The target is the bacterial osmotically-inducible protein Y.

Target sequence: MRTIYGFARLLAVLALFATFQGCTTTQSHESTGQYVDDSVITSKVKAAIVNDMALKGLQINVKTYQGVVQLSGFVNSAANASKAEELARGVQGVTEVHNDLIVKGQ

Starting nanobody, numbered sequentially along the chain: EVQLVESGGGVVQPGGSLRLSCAASGFTVSDYVMYWYRQAAGIERELIASIFEDGDTLYVDSVKGRFTISRDNSENTMYLQMNSLRAEDTGLYYCAAEEPDVDDSVLNDDLLYWGQGTLVTVSS

In silico complex, binder last:
Amino acid sequence: MRTIYGFARLLAVLALFATFQGCTTTQSHESTGQYVDDSVITSKVKAAIVNDMALKGLQINVKTYQGVVQLSGFVNSAANASKAEELARGVQGVTEVHNDLIVKGQ
Amino acid sequence: EVQLVESGGGVVQPGGSLRLSCAASGFTVSDYVMYWYRQAAGIERELIASIFEDGDTLYVDSVKGRFTISRDNSENTMYLQMNSLRAEDTGLYYCAAEEPDVDDSVLNDDLLYWGQGTLVTVSS
């Protein structure tokens, strides 16, 4: 019995493993848009709010998931709620803003 | 352990320039959000410049066009180039670093890593 037959069976098993591994790596991320890290978006939105004279010091929370920014917390006017949303929309990579800010009476 | 050490402060005439440095250890400067704050006497510390992980920058209006934040990843150092200095720029300058996604709230000083500060005095 030649040992070549044993090598042929071993190579066939390796080929099957390579096929499975190829399926997990064939999806290269061909981005038709810019991939933007959610943590970077969150950081930029938070800094924009801190730098705004009307919004600084307000209790605003920012959370980002797949380019969707959620604003929550409290502002002192509807105009400031709208301004926070506009600042968030101005950040590169933001696809949508969910404005859940609560306007407190003065 | 995270450490930030500022240097480059001093006395300068109005219209002059200074470059501040912030040497970082314990993390890579490009992995964190890095900030410059300043504190004038009797005033709360204010954020004046930010550099994000992707290299984008943000400035408060009072320094826009005069100050430039930058970093050198090979030296693990952040810089603040300050041009056209004015008397109102006098104060204690701090660098700070924010670990990404630790907290959802708008900047909380207790969650930042801070340097000890470097003094800038603008006087004739």
């Amino acid at each position: 019995m030649r040992t070549i037959y044993g090598f042929a069976r071993l190579l066939a098993v390796l080929a099957l493993f390579a096929t499975f591994q190829g399926c997990t790596t064939t999806q290269s991320h061909e981005s038709t848009g810019q991939y933007v890290d959610d943590s970077v978006i969150t950081s930029k939105v938070k800094a924009a709010i801190v730098n705004d004279m009307a919004l600084k010091g307000l209790q605003i929370n920012v959370k980002t998931y797949q380019g969707v920014v959620q604003l929550s917390g409290f502002v002192n006017s509807a105009a400031n709620a709208s301004k926070a949303e506009e600042l968030a929309r101005g950040v590169q990579g933001v696809t949508e803003v969910h404005n859940d800010l609560i306007v407190k009476g003065q | 352990e995270v450490q930030l050490v500022e240097s480059g402060g001093g006395v300068v005439q109005p219209g002059g320039s200074l470059r501040l440095s912030c040497a970082a250890s314990g993390f890579t400067v490009s992995d964190y959000v890095m900030y410059w704050y300043r504190q004038a006497a009797g005033i709360e510390r204010e954020l004046i410049a930010s550099i994000f992980e992707d290299g984008d920058t943000l400035y408060v209006d009072s320094v826009k066009g005069r100050f430039t934040i930058s970093r050198d990843n090979s030296e693990n150092t952040m810089y603040l180039q300050m041009n056209s200095l004015r008397a109102e720029d006098t104060g204690l300058y701090y660098c700070a670093a924010e670990e990404p996604d630790v907290d959802d709230s708008v900047l909380n000083d207790d969650l930042l890593y801070w340097g000890q500060g470097t003094l800038v005095t603008v006087s004739s």

All structures and binding effects described here are computed, so however plausible they seem, they are predictions and not measurements.

Q: The binder's D56, in CDR2, rests against the target's K44 and forms a salt bridge with it. What does D56A do?

A: Predicted affinity falls sharply, and the model can no longer place the binder with confidence. Alanine has no charge to pair with the lysine, which suggests that this salt bridge is an anchor. The starting design remains the parent for the next round.

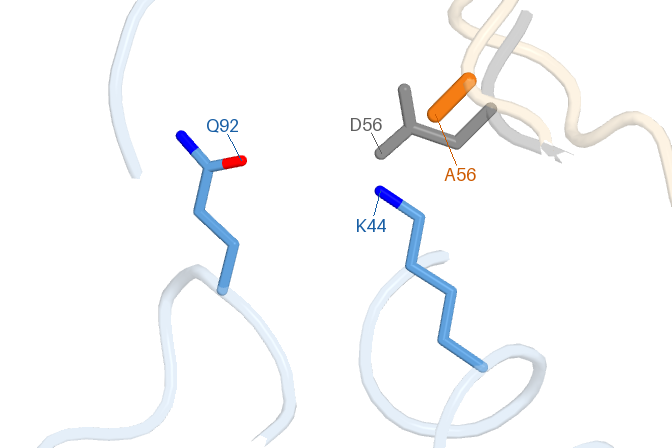
D56A near target K44 and Q92, with the old side chain in gray, the new one in orange and target residues in blue. Each close-up shows one of several predicted models, with close polar atoms joined by dashes; a bond that most other predictions lack is treated as absent in the text.

Q: In CDR3, the binder's S105 only grazes target K46, I60 and N61. How does S105N compare with the parent?

A: It ranks about the same and is not kept. The asparagine forms a hydrogen bond to target N61, and binder L107 gains contact with target L58. The new bond may simply replace one that water would otherwise supply.

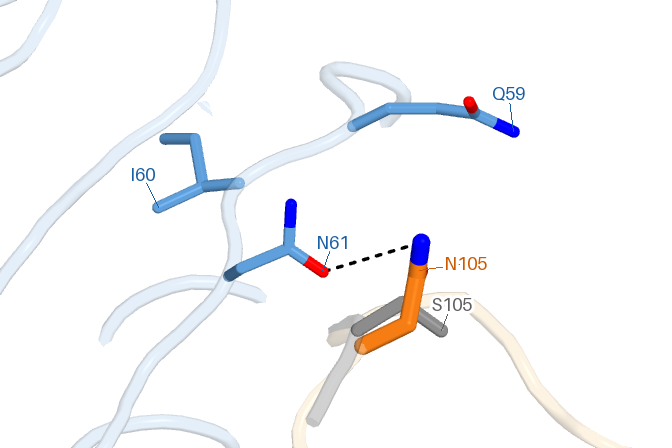
S105N beside target Q59, I60 and N61.

Q: The binder's E53, in CDR2, lies against target V40. What follows when E53R reverses its charge?

A: The variant ranks higher and becomes the parent. R53 forms a salt bridge with target D37 and a hydrogen bond to target S39. The pose shifts, bringing binder D54 against target V40 and binder D104 into a salt bridge with target K63. Arginine probably suits the neighborhood of the acidic D37 better than glutamate does.

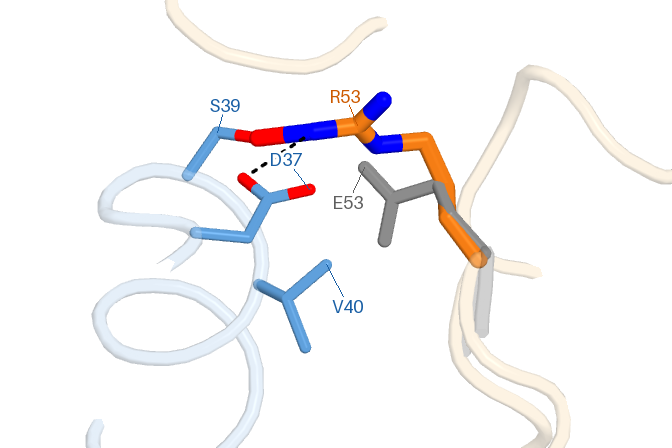
E53R with target D37, S39 and V40, the old binder superimposed on the new pose.

Q: E98, in the binder's CDR3, makes a salt bridge with target K46. What is the effect of E98S?

A: Predicted affinity hardly moves, and the parent keeps E98. Serine makes no lasting contact with the target, while binder L47 picks up target A47. This salt bridge seems dispensable, perhaps because other CDR3 residues also engage K46.

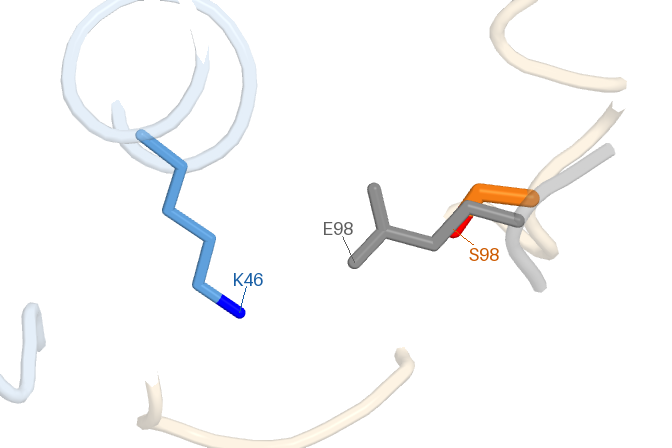
E98S and target K46.

Q: The binder's G55, in CDR2, has no consistent contact with the target. How does G55T fare?

A: It comes out behind in the prediction and is dropped. Threonine finds no steady partner either, but the pose shifts. Although binder L47 gains target A47, binder D103 loses its backbone hydrogen bond to target K46, and binder D104 loses its links to target V62 and K63. Glycine may allow a turn in CDR2 that a branched residue strains, with effects reaching CDR3.

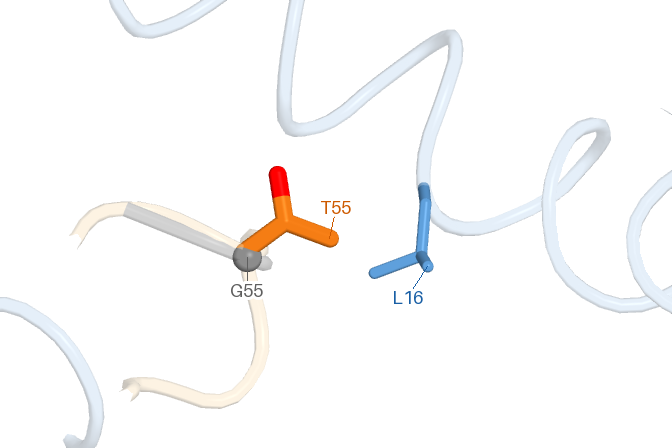
G55T with target L16, the old binder superimposed on the new pose.

Q: The binder's L58, in CDR2, sits against A47 on the target's helix. What happens when L58G removes the side chain?

A: The modelled interface deteriorates, so leucine stays. Glycine loses the contact, the backbone hydrogen bonds from binder D103 and S105 to target K46 disappear, and so does the salt bridge from binder D104 to target K63. The leucine probably helps seat the whole binder on the helix.

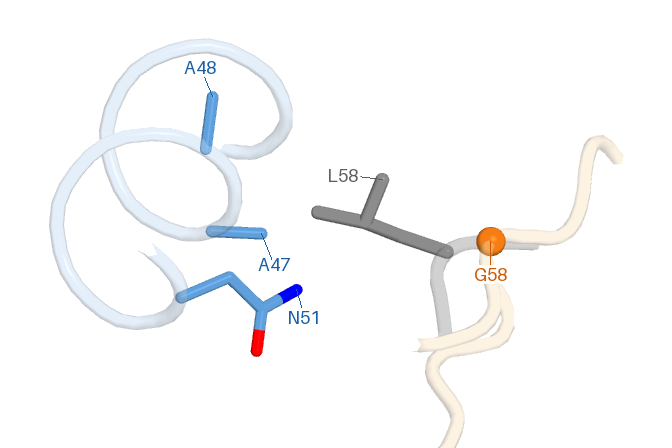
L58G near target A47, A48 and N51.

Q: L58Y puts an aromatic ring in place of that same binder leucine on target A47. Where does it rank?

A: Lower than the parent, which is retained. Tyrosine holds no steady contact, the pose shifts, and binder D103 and D104 lose bonds to target K46, V62 and K63. Taken with the glycine result, this suggests that the site suits a medium-sized aliphatic side chain.

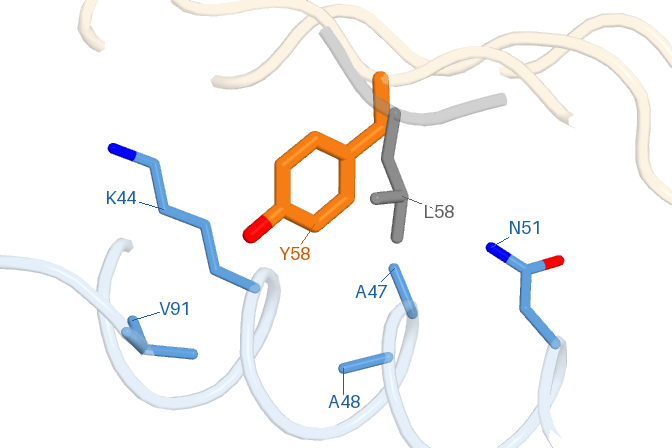
L58Y among target K44, A47, A48, N51 and V91.

Q: V33, in the binder's CDR1, just brushes target S43. Does V33A change the prediction?

A: The two designs come out about level, and the mutation is not carried forward. Alanine brushes S43 much as valine does. Binder L47 gains target A47, binder E98 forms a hydrogen bond to target S43, and binder L107 replaces V106 against target K46. The extra bulk of valine appears to matter little.

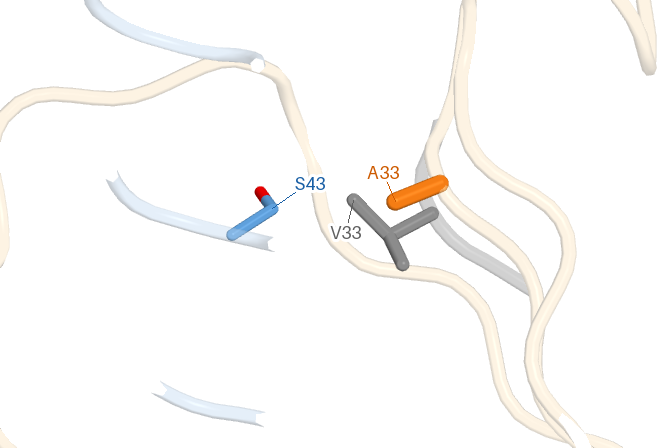
V33A and target S43.

Q: The binder's Y59, in CDR2, makes only glancing contact with target N51. What comes of Y59V?

A: The ranking is essentially unchanged, and the parent stands. Valine has no steady contact with the target, so the ring's light touch probably contributes little.

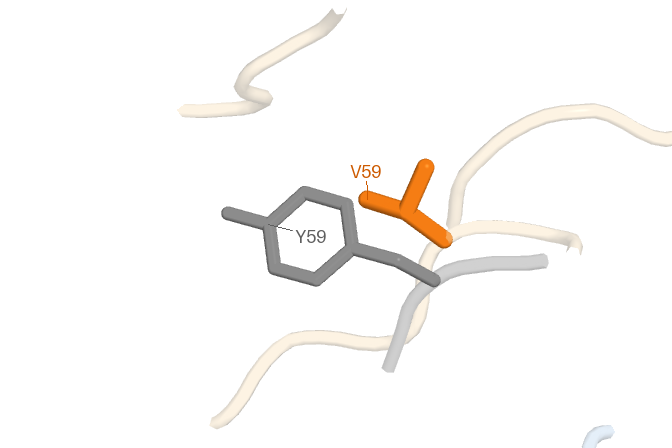
Y59V, with no target residue near enough to be drawn.

Q: F52, in the binder's CDR2, lies across S43, K44 and A47 of the target's helix. What does the added hydroxyl of F52Y do?

A: By the model, the variant is far less likely to bind, and it is discarded. No reliable pose emerges, so there are no new contacts to inspect. A plausible reading is that the ring fits closely against the helix, leaving neither room nor a partner for a hydroxyl.

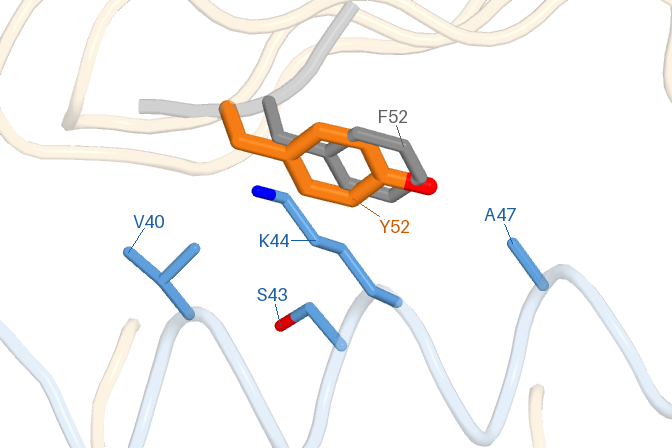
F52Y with target V40, S43, K44 and A47.

Q: In the current parent, S105 of the binder's CDR3 makes a backbone hydrogen bond to target K46. How does S105K fare?

A: Predicted affinity falls, and serine is kept. The backbone bond survives, but binder V106 no longer lies against K46. Since neutral asparagine is tolerated here, the likely trouble is a long, positive side chain near the target's own lysine.

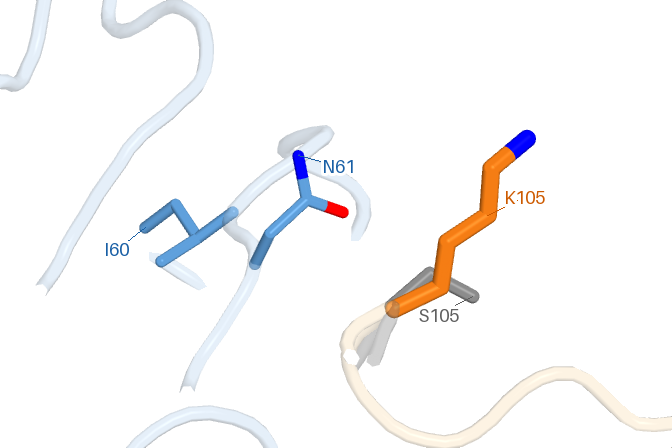
S105K beside target I60 and N61.

Q: The binder's V102, in CDR3, has no regular partner on the target. What is the outcome of V102D?

A: The modelled interface improves, and the mutation joins E53R in the parent. D102 lies against target D38, makes a backbone hydrogen bond to target T42 and pairs backbone to backbone with target T64. Binder L47, P100 and D103 gain contacts with target A47, S39 and N61, respectively. In exchange, binder D103 and S105 give up their backbone bonds to target K46, and binder D104 its salt bridge with target K63. As the aspartate's new bonds involve backbone, the benefit may come from how the loop settles along the target's strand.

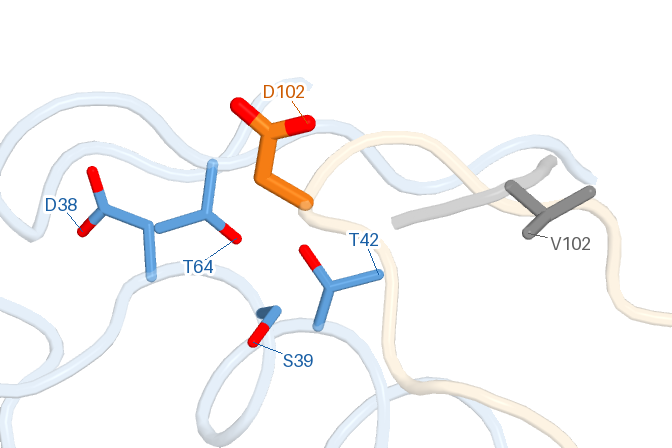
V102D with target D38, S39, T42 and T64, the old binder superimposed on the new pose.

Q: Binder F52 still covers target S43, K44 and A47. How does F52Y do in the parent that carries V102D?

A: It again ranks far lower and is set aside, with no pose the model trusts. The altered CDR3 contacts apparently cannot compensate for a disturbance at this CDR2 position.

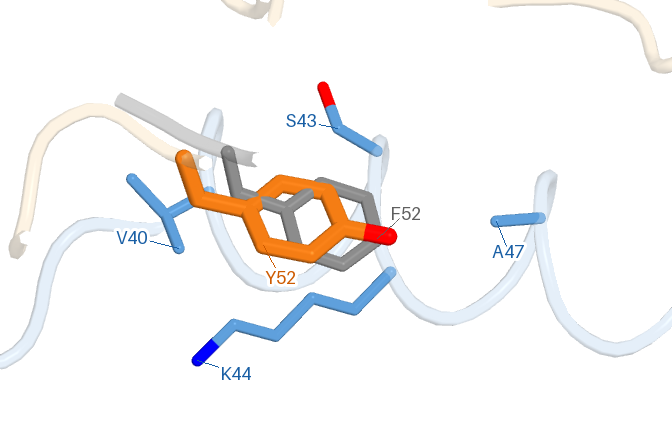
F52Y in this round, with target V40, S43, K44 and A47.

Q: F52W offers the same target residues, S43, K44 and A47, a larger ring system with no hydroxyl. What does the model make of it?

A: The variant comes out far behind, and phenylalanine stays. Its placement on the target is again uncertain. Tyrosine and tryptophan each add both bulk and a polar group, so either feature could be what this site rejects.

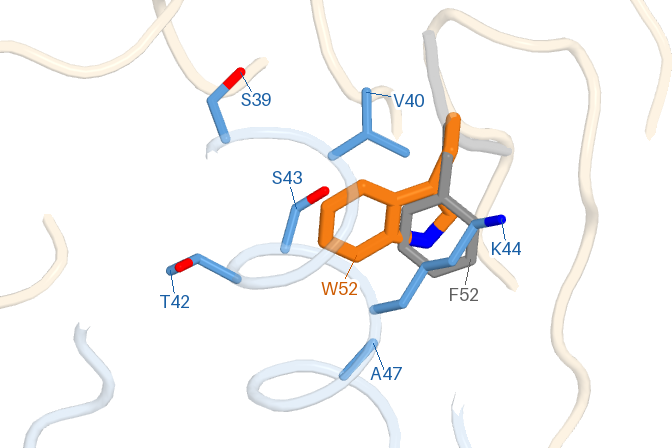
F52W with target S39, V40, T42, S43, K44 and A47, the variant superimposed on the earlier design's pose.

Q: D104, in the binder's CDR3, rests on target K46, forms a salt bridge with it and shares a main-chain hydrogen bond with target V62. What happens with D104N?

A: Predicted affinity falls steeply, so the parent keeps D104. Asparagine preserves the packing and the main-chain bond but not the salt bridge. Binder P100 also lets go of target S39, and binder D103 loses its hydrogen bond to target N61. Because the two side chains are so alike in shape, the missing charge is the likeliest cause.

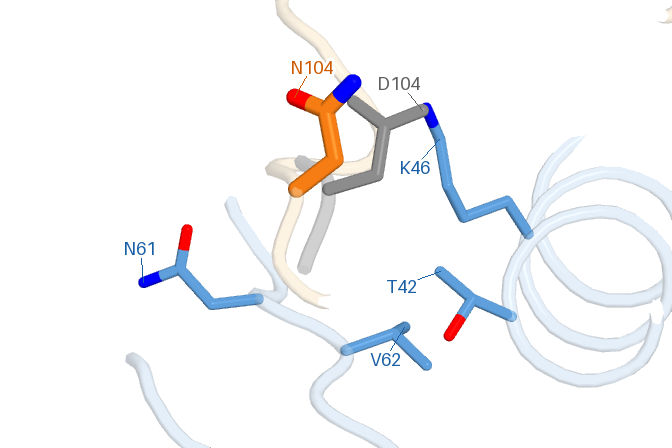
D104N among target T42, K46, N61 and V62.

Q: Next door in CDR3, the binder's D103 forms a hydrogen bond to target N61 and leans on target K63. How does D103E compare?

A: It comes out ahead in the prediction and becomes the parent. E103 keeps those contacts and also packs against N61. The extra methylene probably lets the side chain lie more fully along the strand while keeping its charge.

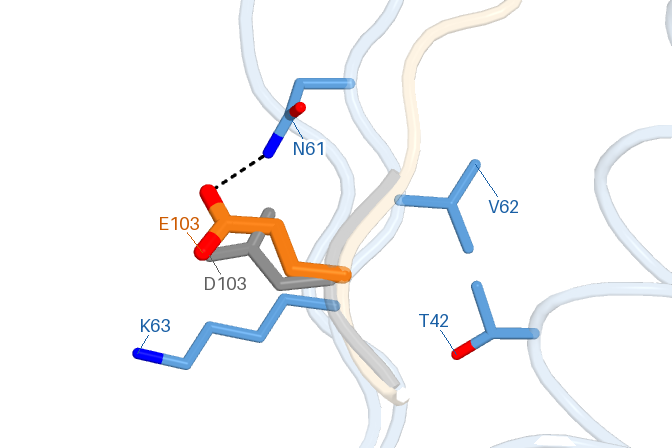
D103E with target T42, N61, V62 and K63.

Q: The binder's D109, also in CDR3, makes no persistent contact with the target. What does D109E do?

A: Predicted affinity stays about where it is, and the mutation is not adopted. Glutamate finds no steady partner either, so the added length probably has nothing to act on.

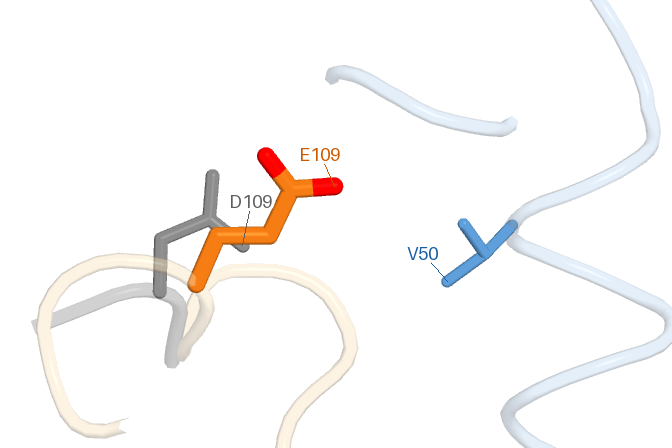
D109E and target V50.

The best design overall carries E53R/V102D/D103E. It ranks far higher than the start, and its interface is predicted with confidence.

Its sequence: EVQLVESGGGVVQPGGSLRLSCAASGFTVSDYVMYWYRQAAGIERELIASIFRDGDTLYVDSVKGRFTISRDNSENTMYLQMNSLRAEDTGLYYCAAEEPDDEDSVLNDDLLYWGQGTLVTVSS

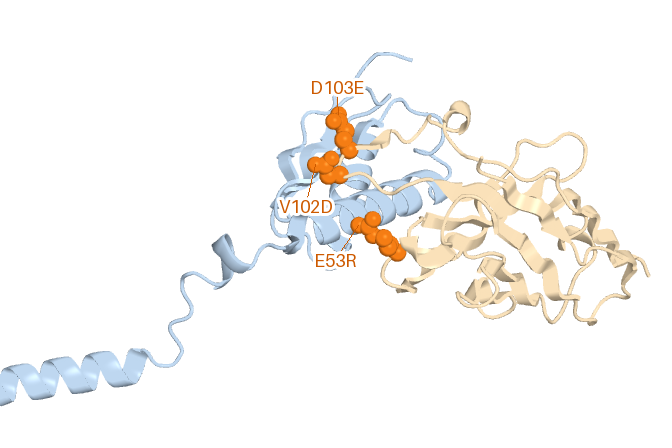
The whole final complex, with the target in pale blue, the binder in pale orange and the side chains of E53R/V102D/D103E as orange spheres.

Against this target, the predictions favor a binder that holds the helix with CDR2 and runs CDR3 along the neighboring strand. On the helix, they favor phenylalanine at binder position 52 over target S43, K44 and A47, and leucines at 47 and 58 against target A47, A48 and V50. Binder D54 and D56 pair with target K44, and arginine is preferred to glutamate at 53, where it bonds to target S39.

In CDR3, the predictions favor an acidic stretch: D102 by target T42 and T64, E103 on target N61 and K63, and D104 paired with target K46. Binder V106 and L107 add nonpolar packing around target I60 and the loop before it, though neither is varied here. The mutations tried at binder positions 33, 59, 98 and 109 make little difference.

The largest predicted losses come from removing the charge of binder D56 or D104, or from replacing F52 with a larger, more polar aromatic. The model also disfavors threonine in place of binder G55, glycine or tyrosine at 58, and lysine at 105.